A binder at this site had to solve a mixed chemical problem: on a largely helical surface, exposed aliphatic and aromatic side chains lay among arginines and other charged groups, which are costly to strip of water. The target was a DUF6455 domain-containing protein from Methyloceanibacter, and the binder was a nanobody.

Target sequence: MPNSRLLWPTREELRQRYELMDRMMETRGVDVLAALRVDGGLAFIEARAKCRYCQHEGVCRHWLASEGQRGPADFCPNAAFFKSLIES

Starting nanobody: QVQLQESGGGLVQAGGSLRLSCAASGRTDSTYYMGWFRQAPGKEREFVAAVETILLDTYNADSVKGRFTISRDNAKNTVSLQMNSLKPEDTAVYYCAAITFDLRKGTPQYYWGQGTQVTVSS

The predicted pose of the binder on its target:
Amino acid sequence: MPNSRLLWPTREELRQRYELMDRMMETRGVDVLAALRVDGGLAFIEARAKCRYCQHEGVCRHWLASEGQRGPADFCPNAAFFKSLIES
Amino acid sequence: QVQLQESGGGLVQAGGSLRLSCAASGRTDSTYYMGWFRQAPGKEREFVAAVETILLDTYNADSVKGRFTISRDNAKNTVSLQMNSLKPEDTAVYYCAAITFDLRKGTPQYYWGQGTQVTVSS
């Protein structure tokens, strides 16, 4: 990671984190419309917040780049949320 | 400690418009979403719309897409909901919400306004 940061990323870094979440959902086969319906939409908003403050951005980027050799995404603070939408 | 004050509710004919406003005060520097929820009698509170406080990305429930527009005035810590093409099924108490993040605990915390009644007559 470039320099040490507070937990409040810049606008561009926040956008990149939300893009990582979207790529993670796509790669795991999570239906975005289904995710948006959980708990009236609150679950999705909370999932966004978890990615905004996530301490595992580098691990997340590496996991997404490892096409064909991906282990479990247990580092992700949204792992349980995504799993519930896949396996329900 | 966020205090929320809603305004702009009232009675309106079907097809009409209303604009709700919500002013936030207190410790608002950690608020990452502001939004609107509604609750009709005998129903659970449901999500209406939210805006991200930095990027200003917006999210709308399917039932209000194309009709409701959420916006945020960063300078005044105010969020507004423009409600157009109102229908009787939009009748509810509308609550402003602020979602903050406790950096030490790493958990979200919700703050709610008192609610404002919107009544849409046919």

All structures and binding effects described here were computed, and none was measured. Each mutant was built on and compared with the reference, the best design up to that point. Numbering is sequential along each chain and follows no antibody scheme; substituted residues are always the binder's.

## Mutant 1

In CDR3, leucine went in place of Phe101, which touched target Ala49 and Tyr53, and phenylalanine in place of Leu103, which touched target Leu7, Trp8 and Tyr53. Predicted affinity decreased. No reliable pose emerged to explain why.

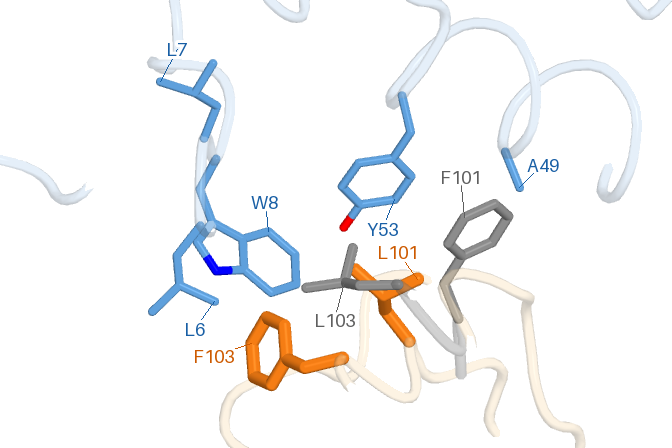
Substitutions Phe101 to leucine and Leu103 to phenylalanine near target Trp8 and Tyr53, with old side chains gray, new ones orange and target residues blue. These views use one predicted model apiece and draw its polar contacts as dashes; the text follows the consensus of the predictions, so the two can differ.

## Mutant 2

This mutant had isoleucine in place of Tyr32, phenylalanine in place of Tyr33 and tyrosine in place of Phe101. In CDR1, Tyr32 had touched target Ala49, Arg52 and Tyr53, and Tyr33 target Ile45 and Arg48; Phe101 shared Ala49 and Tyr53. Predicted affinity increased, making this the reference. Those contacts all persisted, and Tyr101 also reached target Lys50, a possible benefit that could not be separated from the CDR1 changes.

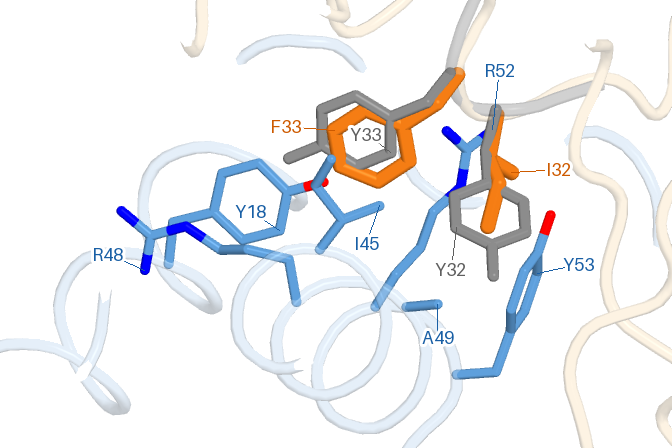
Isoleucine replacing Tyr32 and phenylalanine replacing Tyr33, near target Ile45, Arg48 and Tyr53.

## Mutant 3

CDR2 received tryptophan in place of Ile54 and glycine in place of Leu55. Ile54 had contacted target Arg11, Leu14 and Arg52, with a backbone hydrogen bond to Arg11, while Leu55 lay against target Arg11, Leu14, Arg15 and Tyr18. By the model, binding became far less likely. The pose was uncertain, though crowding beside a new cavity was a plausible cause.

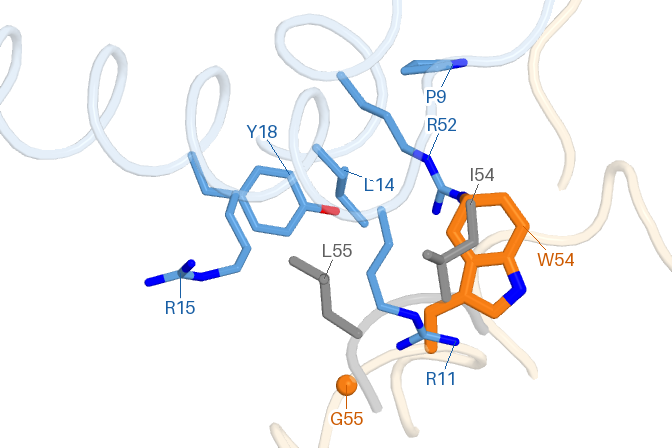
Tryptophan replacing Ile54 and glycine replacing Leu55, near target Arg11 and Leu14.

## Mutant 4

Lysine went in place of Leu55, tryptophan in place of Tyr59 and histidine in place of Tyr110. Leu55 had covered the helix around target Leu14. Tyr59 in CDR2 had touched target Phe44 and hydrogen-bonded to Arg48; Tyr110 in CDR3 did likewise with target Leu42 and Glu46. Predicted affinity fell sharply. No dependable structure resulted, but lysine may have been repelled by the target's arginines.

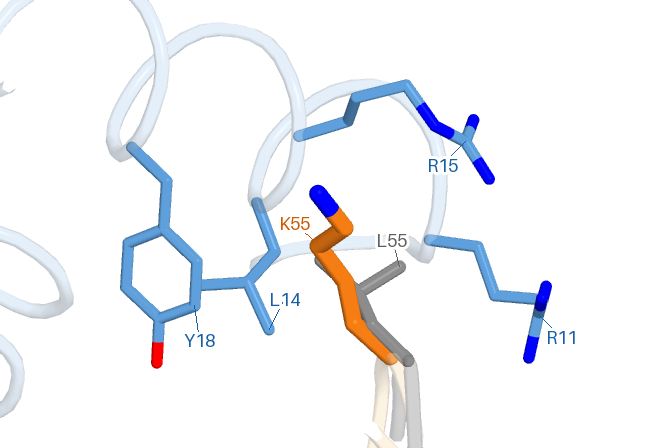
Lysine replacing Leu55, overlaid on the earlier design's pose near target Arg11 and Arg15.

## Mutant 5

Aspartate in place of Glu52 came with arginine in place of Gly106. Glu52 in CDR2 had touched target Tyr18 and formed a salt bridge with target Arg52; Gly106 in CDR3 had no stable partner. The model rated this mutant more likely to bind, and it became the reference. Asp52 hydrogen-bonded to target Tyr18 and Arg106 to target Gln55, while binder Phe33 gained target Ala49. Together these apparently outweighed the lost salt bridge.

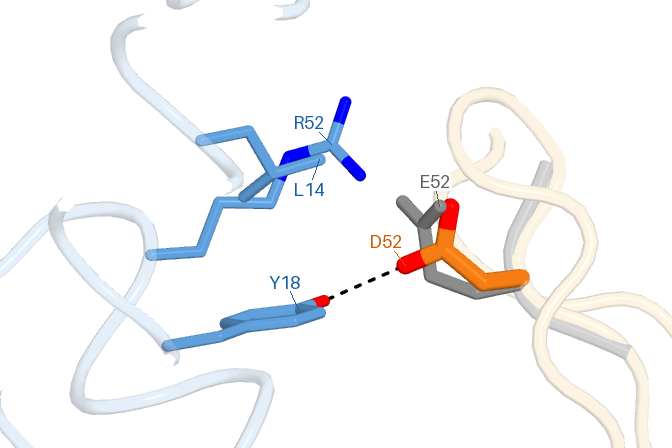
Aspartate replacing Glu52, near target Tyr18 and Arg52.

## Mutant 6

Tyrosine went in place of Ile32, which touched target Ala49, Arg52 and Tyr53, and tryptophan in place of Ile54, which touched target Arg11, Leu14 and Arg52. A large decrease in predicted affinity followed. Both rings reached target Trp8, but Tyr32 lost target Tyr53, Trp54 lost target Leu14, and binder Arg106 lost its hydrogen bond. The larger side chains seemed to fit the helices poorly.

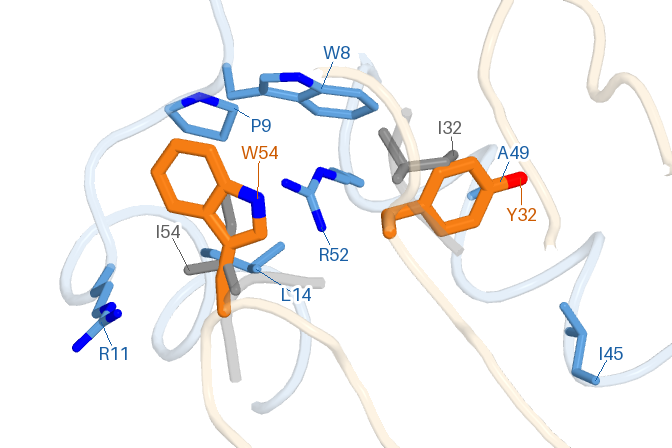
Tryptophan replacing Ile54 and tyrosine replacing Ile32, near target Trp8, Leu14 and Arg52.

## Mutant 7

The sole substitution was leucine in place of Ile54, the neighbor of target Arg11, Leu14 and Arg52. Predicted affinity rose, and leucine was carried forward. It kept Arg11, Leu14 and the backbone hydrogen bond but lost Arg52, and some packing elsewhere lapsed. The contacts did not explain the gain; moving the side chain's branch away from the backbone may have eased the fit.

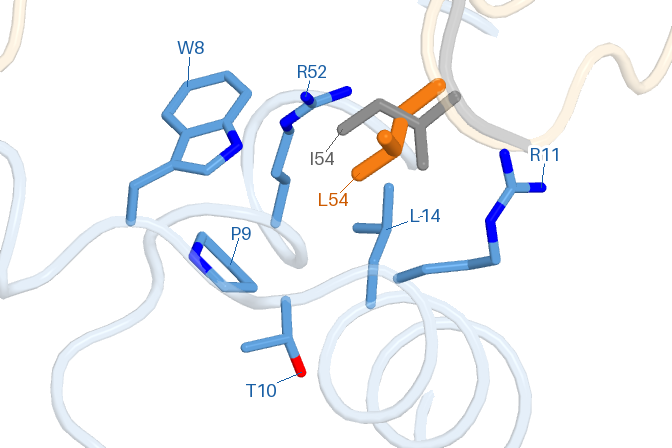
Leucine replacing Ile54, near target Arg11, Leu14 and Arg52.

## Mutant 8

CDR2 took asparagine in place of Asp57, which grazed target Tyr18, and lysine in place of Tyr59, which lay on target Phe44 and Ile45 and hydrogen-bonded to Arg48. Modelled affinity dropped steeply. Asn57 had no lasting contact, and Lys59 touched only target Leu36. Trading an aromatic hydrogen-bonding group for a cation near an arginine probably hurt.

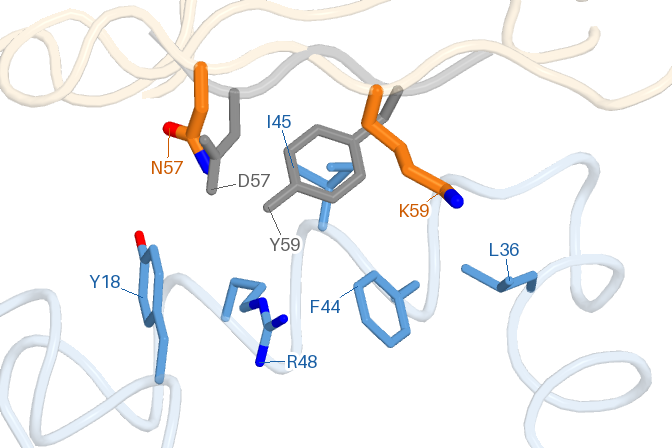
Lysine replacing Tyr59 and asparagine replacing Asp57, near target Tyr18, Phe44 and Arg48.

## Mutant 9

Tryptophan in place of Ile32 accompanied methionine in place of Leu103. Both old residues had touched target Tyr53, and Ile32 also target Ala49 and Arg52. The mutant was far less likely to bind, by the model. Trp32 retained its partners, but Met103 held none and binder Tyr101 lost target Ala49. Either the bulky ring or the flexible methionine could have unsettled this cluster.

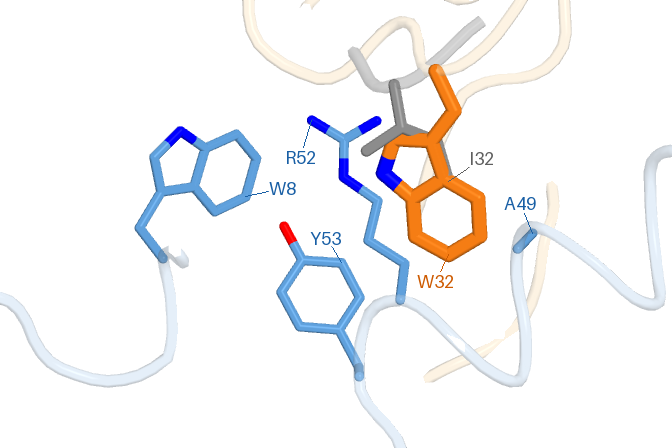
Tryptophan replacing Ile32, near target Ala49, Arg52 and Tyr53.

## Mutant 10

Glycine went in place of Leu54, aspartate in place of Leu55 and serine in place of Tyr110. The leucines had covered the helix around target Leu14, and Tyr110 had engaged target Leu42 and Glu46. Predicted affinity decreased greatly. Gly54 only brushed the target, Asp55 lost target Arg15 and Tyr18, and Ser110 lost the Glu46 hydrogen bond. New contacts, including a salt bridge from binder Arg45 to target Asp39, evidently could not compensate.

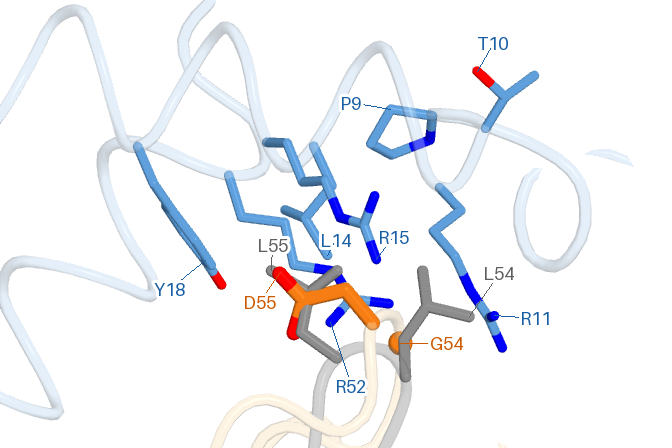
Aspartate replacing Leu55 and glycine replacing Leu54, near target Arg11, Leu14 and Tyr18.

## Mutant 11

This mutant carried tryptophan in place of Asp57, leucine in place of Tyr101 and threonine in place of Arg104. Asp57 had grazed target Tyr18, Tyr101 had spanned target Ala49, Lys50 and Tyr53, and Arg104 had no regular partner. Computed affinity was much lower. Trp57 rested on Tyr18, but Leu101 kept only Tyr53, which binder Ile32 lost. The ring at position 101 may have supported both loops.

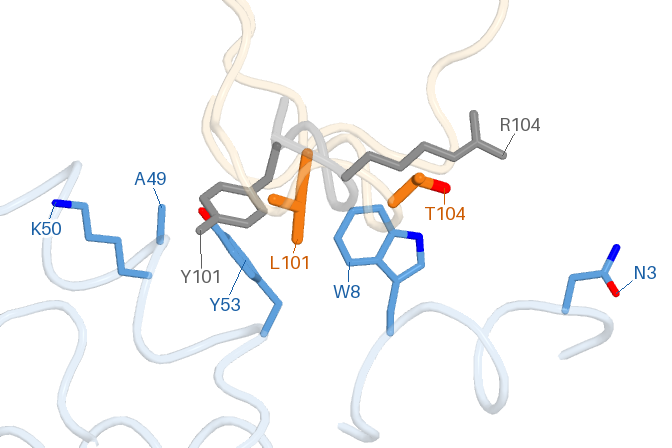
Leucine replacing Tyr101 and threonine replacing Arg104, near target Ala49, Lys50 and Tyr53.

## Mutant 12

Tyrosine in place of Ile32 and phenylalanine in place of Tyr101 restored two starting residues at positions touching target Ala49 and Tyr53. The model judged binding much less likely. Phe101 preserved its position's contacts, whereas Tyr32 again lost target Tyr53. That pointed toward position 32, although the missing hydroxyl at 101 could also have mattered.

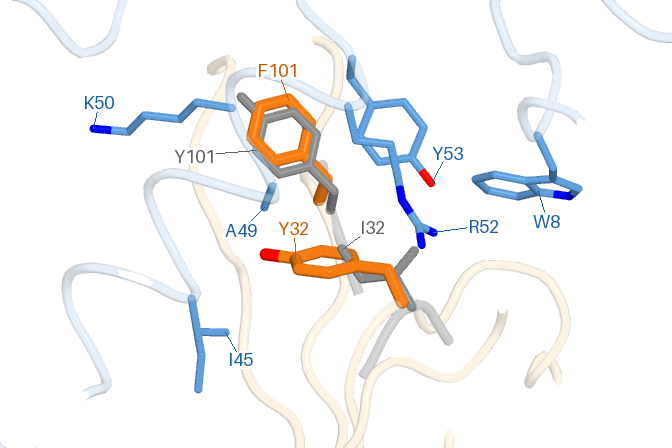
Tyrosine replacing Ile32 and phenylalanine replacing Tyr101, near target Ala49 and Tyr53.

## Mutant 13

CDR1 received tyrosine in place of Ser30, which had no consistent contact, and leucine in place of Phe33, which touched target Ile45 and Arg48. Predicted affinity decreased markedly. Tyr30 reached target Leu6, but Leu33 lost Arg48, perhaps because a flat ring lies better along an arginine.

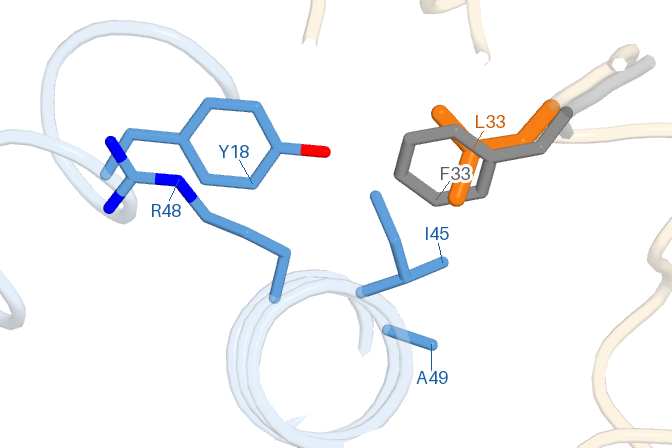
Leucine replacing Phe33, near target Ile45 and Arg48.

## Mutant 14

Asparagine went in place of Leu55, which touched target Arg11, Leu14, Arg15 and Tyr18, and lysine in place of Leu103, which touched target Tyr53. Binding was predicted to be less likely. Lys103 added target Trp8 and a hydrogen bond to the target Leu7 backbone, but Asn55 merely skimmed Tyr18, and binder Tyr59 lost its hydrogen bond. Lost nonpolar packing at position 55 was a likely cause.

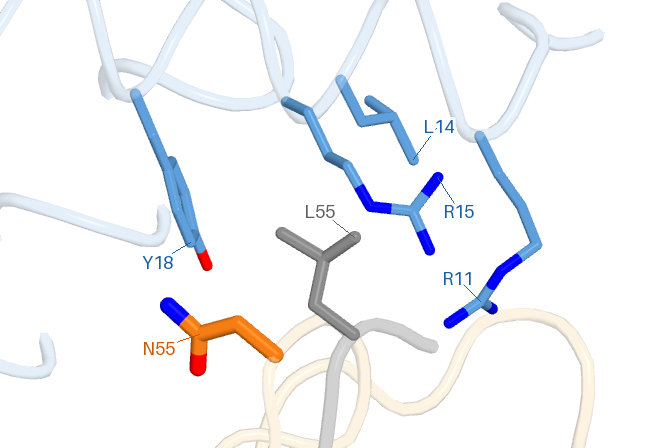
Asparagine replacing Leu55, near target Leu14 and Tyr18.

## Mutant 15

Isoleucine in place of Thr31 was paired with asparagine in place of Asp57. Thr31 in CDR1 had no stable partner, and Asp57 only grazed target Tyr18. Predicted affinity increased, giving a new reference. The contacts were unchanged and offered no explanation. Since Asn57 was tolerated here, Lys59 became the likelier liability in mutant 8.

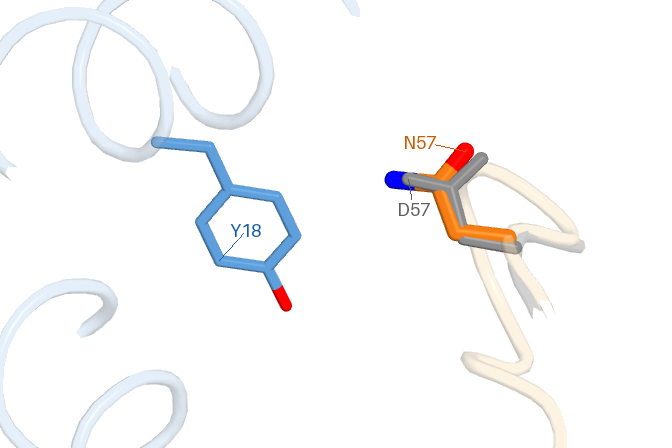
Asparagine replacing Asp57, near target Tyr18.

## Mutant 16

Asparagine went in place of Tyr59, histidine in place of Tyr101 and glutamate in place of Asp102. Tyr59 had engaged target Phe44, Ile45 and Arg48, Tyr101 target Ala49, Lys50 and Tyr53, and Asp102 nothing consistently. Modelled affinity fell far below the reference. Asn59 kept only Ile45 and His101 only Tyr53, while Glu102 stayed free. The smaller replacements probably could not span what the tyrosines had covered.

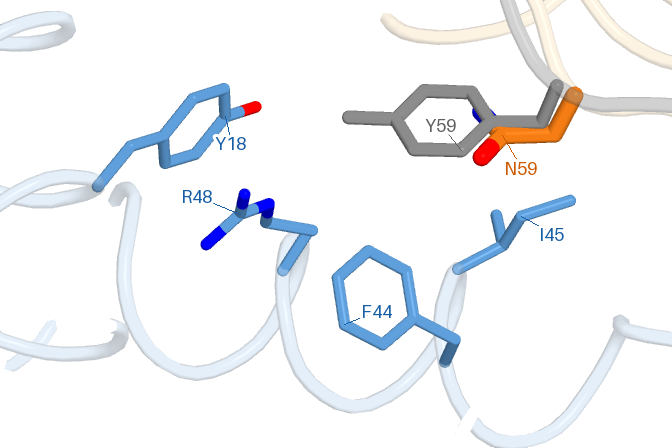
Asparagine replacing Tyr59, near target Phe44, Ile45 and Arg48.

## Mutant 17

Valine in place of Leu55 shortened the side chain facing target Arg11, Leu14, Arg15 and Tyr18. Predicted affinity decreased. Valine touched the same residues, so the difference presumably lay in how snugly leucine filled the space.

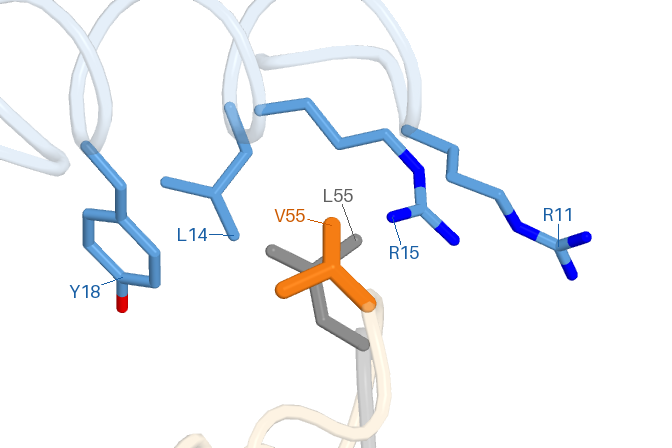
Valine replacing Leu55, near target Arg11, Leu14, Arg15 and Tyr18.

## Mutant 18

Phenylalanine went in place of Tyr59, which hydrogen-bonded to target Arg48, and lysine in place of Arg106, by then hydrogen-bonded to the target Tyr53 backbone. By the model, this mutant was far less likely to bind. Phe59 lay against target Leu36, Phe44 and Ile45, but both hydrogen bonds vanished, and either loss could have been responsible.

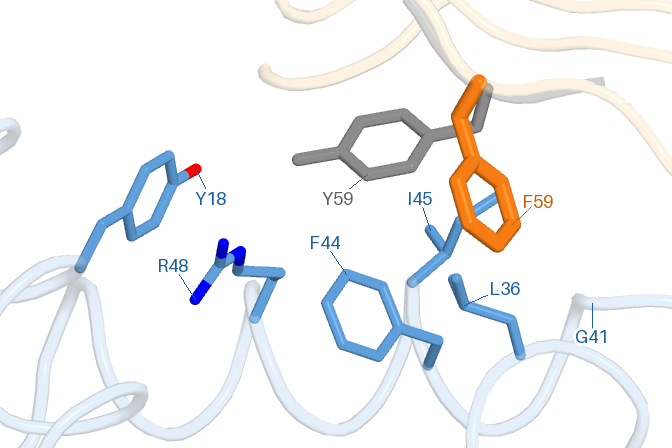
Phenylalanine replacing Tyr59, near target Phe44, Ile45 and Arg48.

## What the predictions favored

Mutant 15 was the best design, with predicted affinity far above the start and a confidently modelled interface. It had acquired Ile31, Ile32, Phe33, Asp52, Leu54, Asn57, Tyr101 and Arg106.

Final nanobody: QVQLQESGGGLVQAGGSLRLSCAASGRTDSIIFMGWFRQAPGKEREFVAAVDTLLLNTYNADSVKGRFTISRDNAKNTVSLQMNSLKPEDTAVYYCAAITYDLRKRTPQYYWGQGTQVTVSS

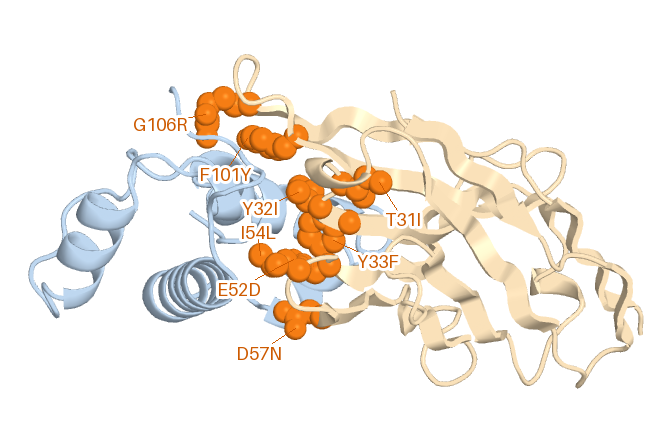
The final complex, with the target pale blue, the binder pale orange and side chains that differ from the start as orange spheres.

Against the target helix from Arg11 to Tyr18, the predictions favored leucines at binder positions 54 and 55, the only preferences isolated by single substitutions. Around target Ala49 and Tyr53 they favored compact Ile32 with Tyr101 and Leu103, and against target Ile45 and Arg48 an aromatic ring at 33.

The favored polar contacts joined binder Asp52 to target Tyr18, Tyr59 to target Arg48, Arg106 to the target Tyr53 backbone and Tyr110 to target Glu46. Binder Phe37, Phe47, Asp62 and Pro108 also met the target but were never varied.

The predictions argued against shorter or polar residues at 55 and, from combined substitutions, against large rings at 32, glycine or tryptophan at 54, and replacing the tyrosines at 59, 101 and 110. Overall, they favored closely fitting aliphatic side chains on the helices, supported by tyrosines that could both pack and hydrogen-bond.